Fitting a nanobody to a transposase-like protein

A phenylalanine on one helix of the target, a transposase-like protein from Hyphomicrobiales, offers a nonpolar ring in a site that also takes in a short loop and a second helix. The binder is a 118-residue nanobody. All structures and effects described here come from computation, not from experiment.

Target sequence: MLHGAFYRNVFSHVPSTRVREVSHMLKAIHAQESRAAADEKARTVIADLRASRMAKAAHLVEQAVHETLACYTFRTIRSSAS

Starting nanobody: QVQLQESGGGLVQPGGSLRLSCAASGSTSSIIYVGWYRQVPGKERELVATINSDDLPRFADSARGRFTISRGNAKNTVYLQMNNLKPEDTAVYYCWSLYIRGTLDETWGQGTQVTVSS

Predicted starting complex, target first:
Amino acid sequence: MLHGAFYRNVFSHVPSTRVREVSHMLKAIHAQESRAAADEKARTVIADLRASRMAKAAHLVEQAVHETLACYTFRTIRSSAS
Amino acid sequence: QVQLQESGGGLVQPGGSLRLSCAASGSTSSIIYVGWYRQVPGKERELVATINSDDLPRFADSARGRFTISRGNAKNTVYLQMNNLKPEDTAVYYCWSLYIRGTLDETWGQGTQVTVSS
């Protein structure tokens, strides 16, 4: 899944007053140093969305974020070699 | 990258109307949201209205029923129609956009003053 489709799907379940807050959370998932760090960030984002009563958005992230992490493939390969 | 240019601010009497315009340029196909925030000196910017790429509008409570948001024929211009304006609507109005540049990014226009005199 391309990042754009993922972002658009999540935002369809975010109240407009929360869009900027959620945009920072989602951006952080794809700005990590490794796949492992991105997986950890995604779990944190899912938990934060649920705690903020955005359960449908949290569910979408939980179901779809894995497909967006292909960008880490080259970074993860280098990290695991050390 | 996306650039935004606002216009349409000014001085209006209570009960009057104004139409703000926001022209977007650059990588406009990457836009997820365009919207309007407003700021009174000493306060944080607050949401007024947004419109997404499917033309779905959303409004803050203070704007609901009085303001509408729409997209122009070319789809790169967004309008905020403000009706039944009140002194409390006096603020600098900023166009804002959330868009994709690798990940997510946001940009702001320079702002346009709306003054509702009583």

Numbering is sequential along each chain, not by an antibody scheme. That phenylalanine is target F11, initially surrounded by binder I32 and Y33 from the CDR1 loop and L98 and L104 from CDR3. Binder E106 forms a salt bridge with target R20. Each variant is made from, and compared with, the best design so far, called the reference.

We begin with V34->I + R58->F. In CDR1, V34 has no lasting target contact, while R58 in CDR2 rests against target S16. The variant's predicted binding outperforms the reference. F58 covers target S16 and T17, I34 stays out of contact, and binder I32 leaves target R8. A flat ring may fit this loop better than a flexible, charged chain, though either swap could contribute. Both carry forward into the new reference.

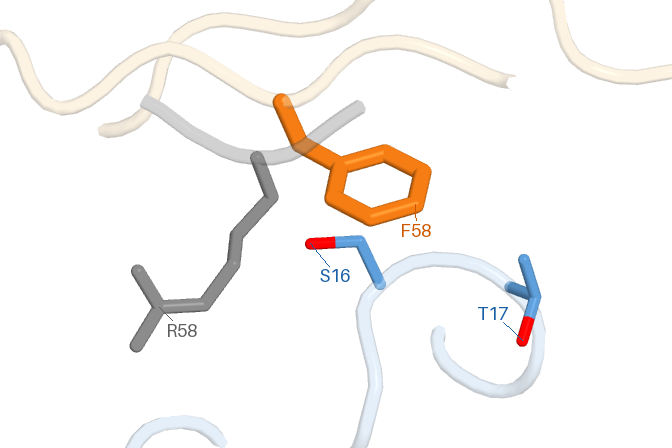
R58->F beside target S16 and T17, with the old side chain gray, the new one orange and target residues blue. Here and below, any dashes link polar atoms that lie close in one sampled model; the text counts only contacts that most of the models share.

In T50->Y + L98->I + L104->D, the original T50 in CDR2 grazes target S16. Both leucines touch target F11 and S23, and L104 also reaches target Y7 and L26. Introduced together, these swaps are predicted to impair binding greatly. No reliable pose emerges, but burying aspartate's charge among nonpolar side chains is probably costly.

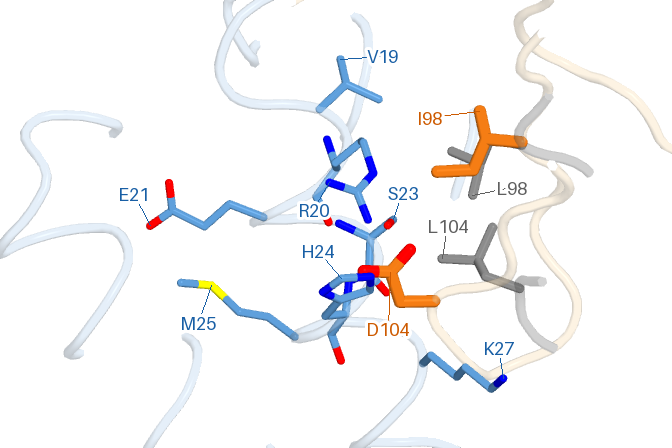
L104->D + L98->I, laid onto the earlier pose, near target V19, S23 and K27.

The swaps S29->W + T103->M + L104->R replace that same leucine, a CDR1 serine that brushes target R8, and a CDR3 threonine lying against target H30. They are expected to weaken the complex severely. The binder cannot be placed with confidence, and position 104 may dislike charge of either sign.

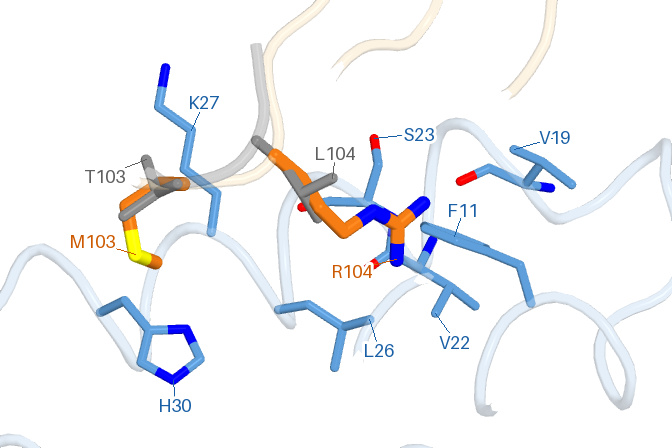
L104->R + T103->M, laid onto the earlier pose, near target F11, L26 and H30.

With L98->F + I100->V, the CDR3 residues changed are L98, on target F11 and S23, and I100, on target G4 and Y7. This variant is predicted to bind far less tightly than the reference. F98 adds target V19, but V100 loses target G4, and binder E106 loses its hydrogen bond to target H24. The bulkier ring may shift how the loop sits.

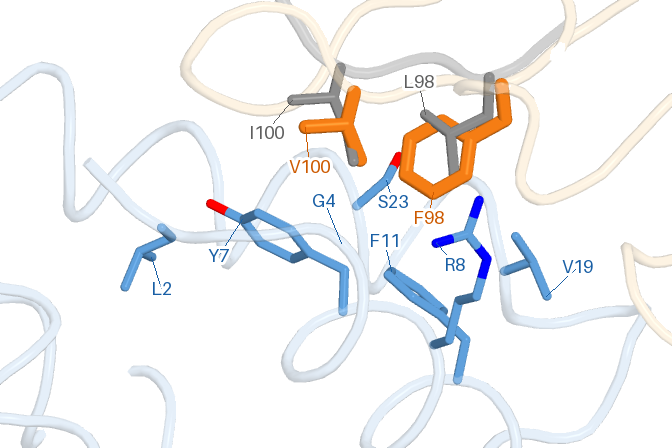
L98->F + I100->V with target G4, Y7, F11, V19 and S23.

Before Y33->V + G102->P + D105->F, Y33 touches target F11 and V19. In CDR3, G102 makes a backbone hydrogen bond to target H3, and D105 pairs with target K27. Carrying these swaps, the binder forms a much weaker modelled interaction. All three new residues merely skim the target. New contacts from binder S29 and I32 to target R8 apparently cannot repay the lost packing, hydrogen bond and salt bridge.

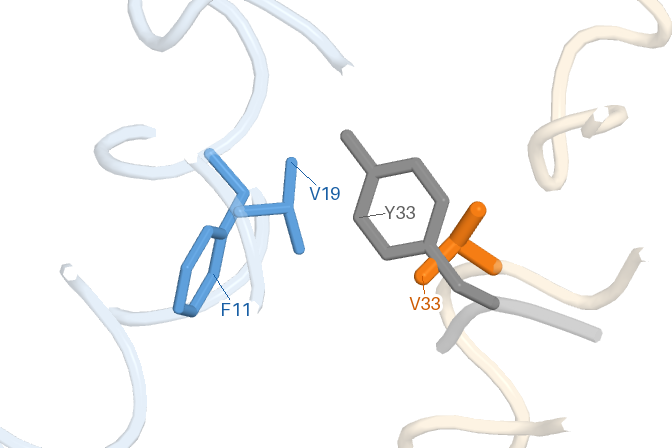
Y33->V beside target F11 and V19.

The pair L98->F + T103->V changes the leucine on target F11 and S23 and the threonine on target H30. Its computed binding falls far below the reference. Both swaps add nonpolar character, but there is no trustworthy pose to explain the loss.

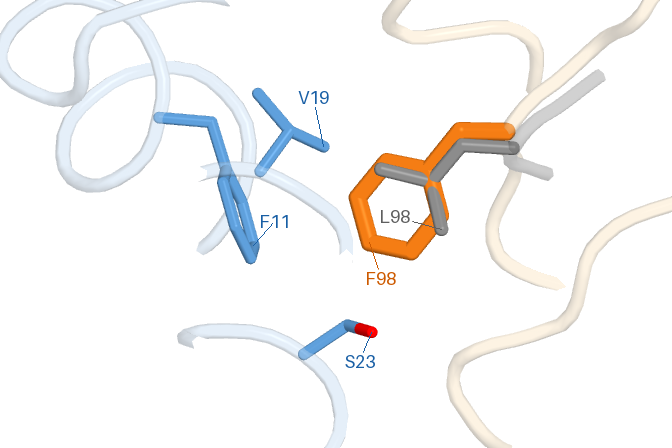
L98->F beside target F11, V19 and S23.

In Y33->Q + D105->E, the tyrosine on target F11 and V19 and the aspartate paired with target K27 are replaced. In this binder, the swaps impair predicted binding. E105 keeps the salt bridge, while Q33 keeps target V19, loses target F11 and hydrogen bonds to target S16. One new polar bond may be a poor trade for a broad ring.

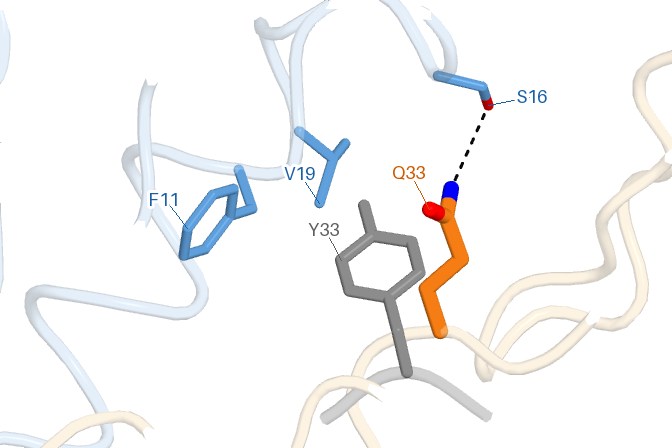
Y33->Q among target F11, S16 and V19.

Next, T50->I + I100->V + L104->F alters a light touch on target S16, the contact with target G4 and Y7, and the leucine amid target Y7, F11, S23 and L26. The set is expected to weaken the complex. I50 settles against target S16, V100 trades target Y7 for R8, and F104 adds packing and a backbone hydrogen bond with target K27. Binder Y33 loses target F11, so the added bulk may displace neighbours. More contacts need not mean a better fit.

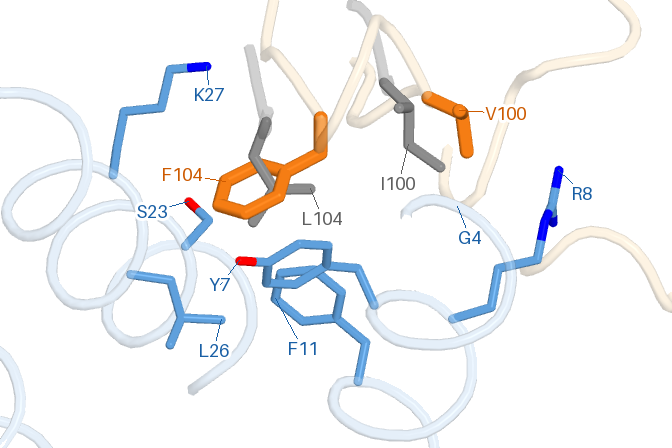
L104->F + I100->V with target G4, Y7, R8, F11 and K27.

Both residues changed in I32->V + L98->F touch target F11, and L98 also meets target S23. The variant is predicted to bind much less tightly. F98 again reaches target V19, but V32 leaves target F11. Hydrogen bonds appear elsewhere, while binder Y37, I100 and E106 lose target R20, G4 and H24 respectively, suggesting an unfavorable shift across the interface.

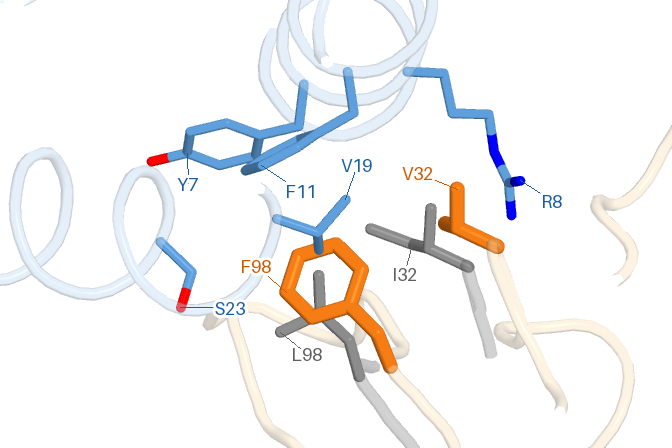
L98->F + I32->V near target R8, F11, V19 and S23.

With F58->K + D105->E, the binder exchanges its ring on target S16 and T17 and lengthens the partner of target K27. Its modelled interaction is far weaker than the reference's. The salt bridge survives, but K58 touches only target S16, as arginine did. Losing the ring is the likelier cause, although E105 is never tested alone.

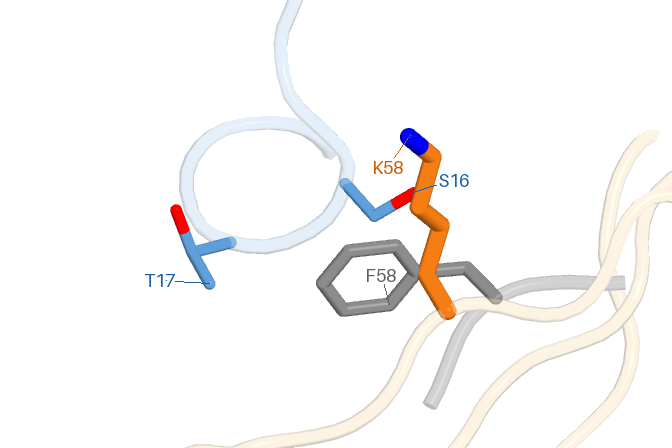
F58->K beside target S16 and T17.

The variant Y33->N + F58->E replaces two rings, one on target F11 and V19, the other on target S16 and T17. Its predicted binding underperforms the reference by a wide margin. N33 hydrogen bonds to target S16, and E58 to the target backbone at S16 and T17. However, position 33 loses target F11, and binder D105 loses its salt bridge. Polar groups must shed water to bind, so the new bonds probably return little.

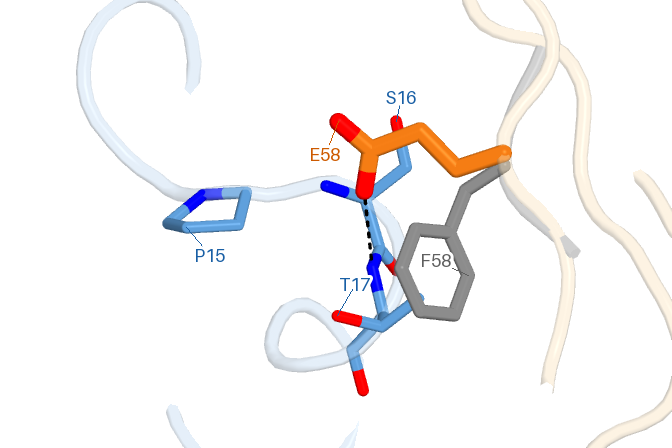
F58->E near target P15, S16 and T17, with the old binder laid onto the new pose.

In S29->N + I32->E + L98->M, the serine brushes target R8, the other two touch target F11, and L98 also meets target S23. Introducing these swaps sharply impairs computed binding. N29 has no stable contact, M98 adds target V19, and E32 leaves target F11 for a salt bridge with target R8. That charge pair may be worth less than the nonpolar cover it replaces.

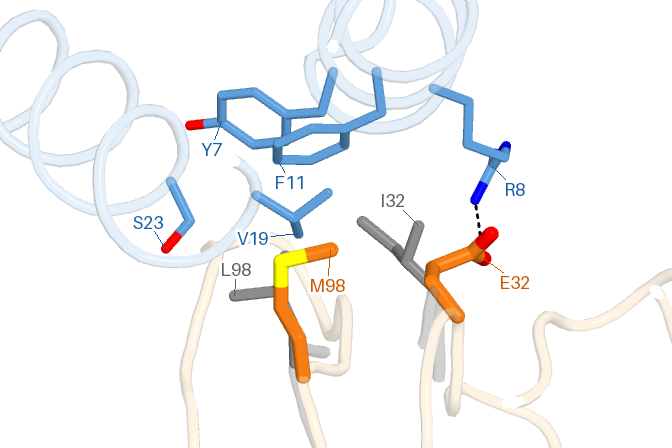
L98->M + I32->E with target R8, F11, V19 and S23.

Before S53->R + F58->I + L104->A, S53 in CDR2 hydrogen bonds to target R8, F58 covers target S16 and T17, and L104 spans both target helices. The swaps are expected to weaken the complex greatly. No dependable pose results. Arginine might repel target R8, and alanine might leave a cavity.

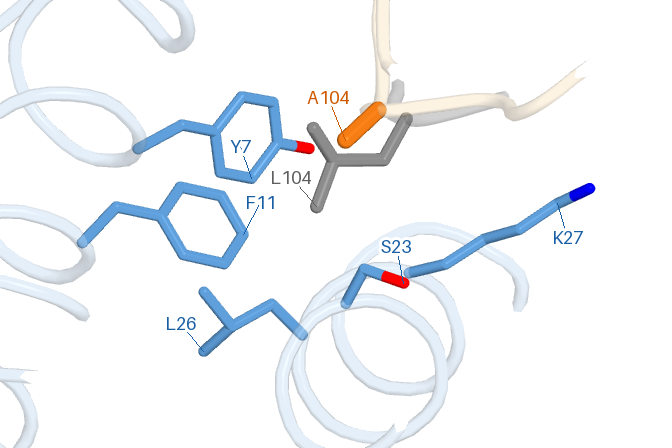
L104->A, laid onto the earlier pose, among target Y7, F11, S23, L26 and K27.

The pair S53->T + T103->Q changes the serine bonded to target R8 and the threonine against target H30. This variant is predicted to bind less tightly. T53 preserves the hydrogen bond, whereas Q103 only grazes target H30, so the longer, more flexible side chain may pack less well.

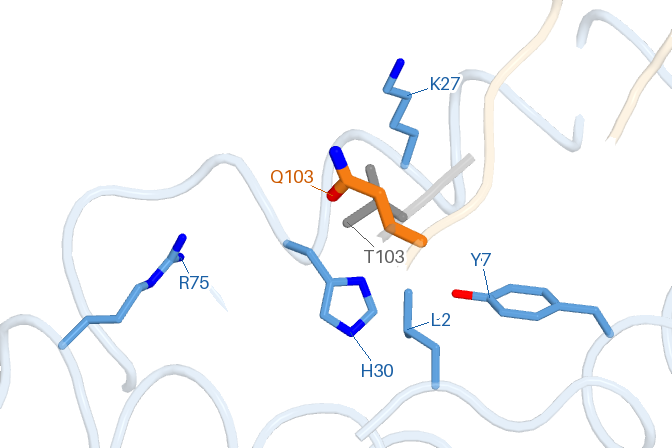
T103->Q near target Y7, K27 and H30.

In G102->F + T103->E, the outgoing residues supply a backbone hydrogen bond to target H3 and contact with target H30. Carrying both swaps, the binder forms a weaker predicted interaction. Both contacts persist, and binder S29 gains a backbone hydrogen bond to target R8, so the contacts do not explain the decline.

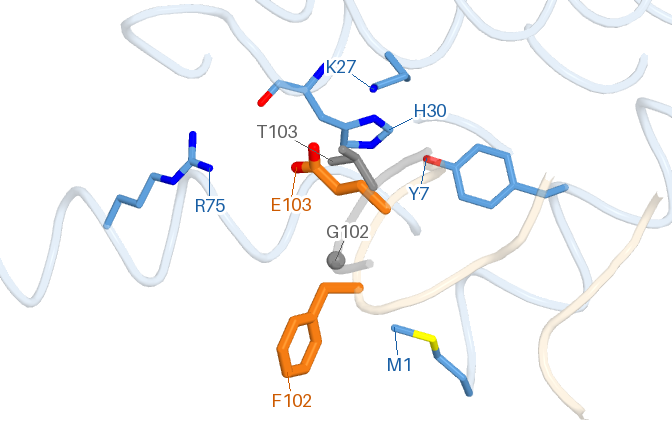
T103->E + G102->F near target M1, Y7, K27 and H30.

The set I32->F + Y33->M + F58->R replaces both CDR1 residues on target F11 and the ring on target S16 and T17. Its computed binding trails far behind the reference. F32 meets target Y7, R8 and F11, and binder D54 pairs with target R8. Yet M33 keeps only target V19, R58 loses target T17, and binder I100 loses target G4. These losses seem to outweigh the gains.

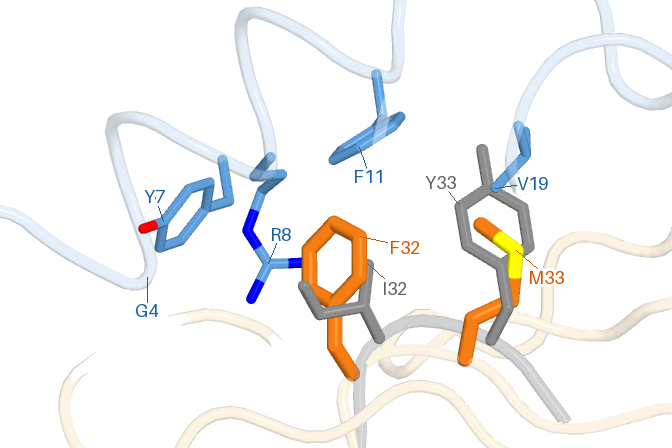
I32->F + Y33->M with target G4, Y7, R8, F11 and V19.

With I32->Q + L98->T + T103->L, two side chains on target F11 change along with the one on target H30. Together, the swaps are predicted to impair binding severely. The binder's position is too uncertain to read contacts, but polar replacements plausibly suit the target's ring poorly.

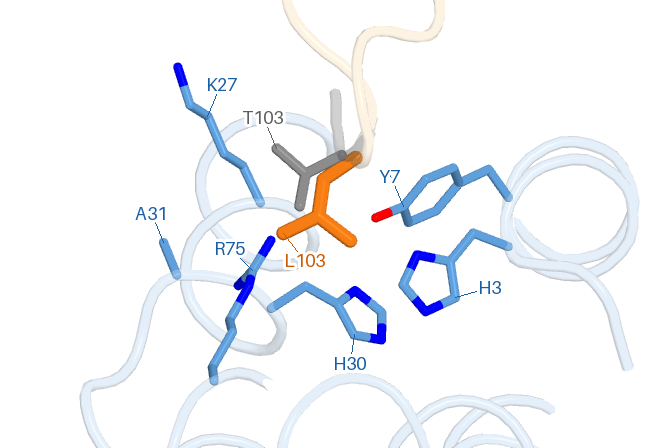
T103->L, laid onto the earlier pose, near target Y7, K27 and H30.

Before Y33->W + F58->P + L98->F, Y33 touches target F11 and V19, F58 target S16 and T17, and L98 target F11 and S23. This combination is expected to weaken the complex greatly. W33 keeps both partners, but P58 loses contact, F98 moves from target F11 toward H24, and binder E106 loses its bond to that histidine. Uncovering the target's loop and part of its phenylalanine probably contributes.

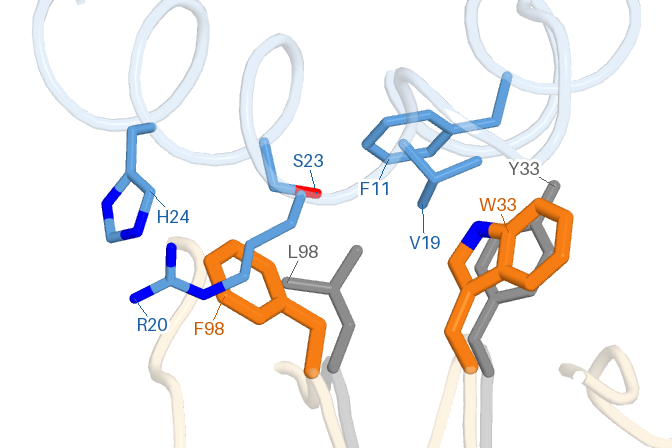
Y33->W + L98->F with target F11, V19, S23 and H24.

In L98->F + T103->V + L104->P, the outgoing L98 touches target F11 and S23, T103 target H30, and L104 target Y7, F11, S23 and L26. The variant is predicted to bind more tightly than the reference, and all three swaps are kept. F98 adds target V19, and V103 moves to target Y7. P104 trades target L26 for K27, where it also makes a backbone hydrogen bond. Binder Y33 shifts from target F11 to the V14 to S16 stretch of the target loop, while binder Y37 and L47 lose target R20 and T17.

Because L98->F + T103->V fares so poorly, the proline makes the difference in this setting. Its compact, rigid ring may reshape CDR3 to accommodate F98. Whether it would help without the other two swaps is untested.

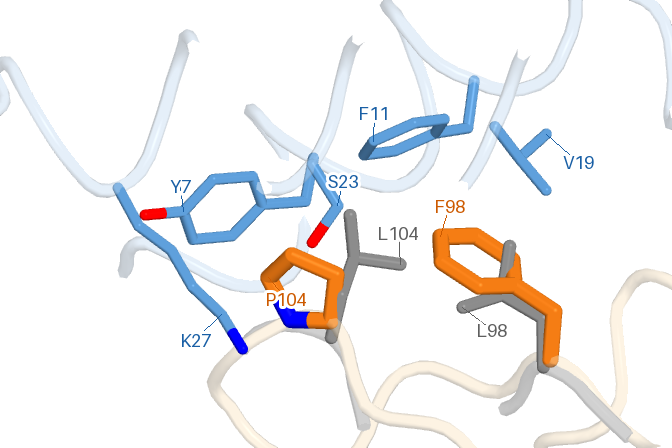
L104->P + L98->F among target Y7, F11, V19, S23 and K27, with the old binder laid onto the new pose.

The best design overall carries V34->I + R58->F + L98->F + T103->V + L104->P. Its interface is modelled with confidence, and its predicted binding is far better than that of the starting nanobody.

Final nanobody: QVQLQESGGGLVQPGGSLRLSCAASGSTSSIIYIGWYRQVPGKERELVATINSDDLPFFADSARGRFTISRGNAKNTVYLQMNNLKPEDTAVYYCWSFYIRGVPDETWGQGTQVTVSS

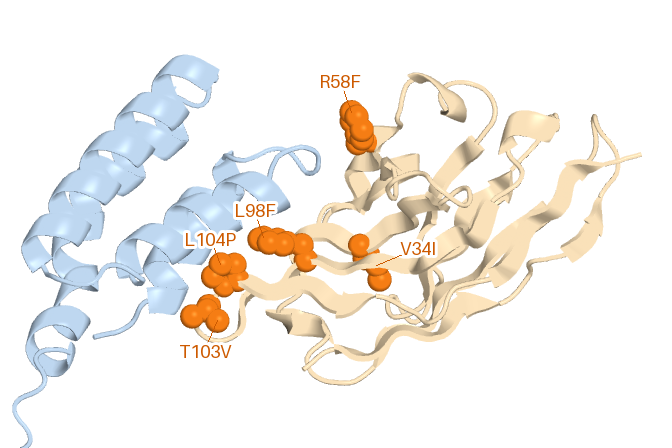
The whole final complex, with the target pale blue, the binder pale orange and side chains that differ from the start as orange spheres.

The predictions favor a binder whose CDR3 lays a closely fitted nonpolar surface across target Y7, F11, V19 and S23. Binder F98, I100, V103 and P104 supply it, with the ring at 98 favored only alongside proline at 104. At the target loop, they favor aromatic side chains: binder F58 rests on target T17, and binder Y33 both packs there and hydrogen bonds to the target backbone at V14 and S16. Binder T50 adds a hydrogen bond to target S16. Binder W96 and E106, never varied, hold target R20 through packing and a salt bridge.

The predictions disfavor variants that put charge at binder position 104, replace the rings at 33 or 58, shorten I32 or I100, or make 32 or 98 polar, even where new hydrogen bonds or salt bridges appear. Since these swaps come in groups, each warning is an inference, and neighbouring CDR3 positions are best chosen together.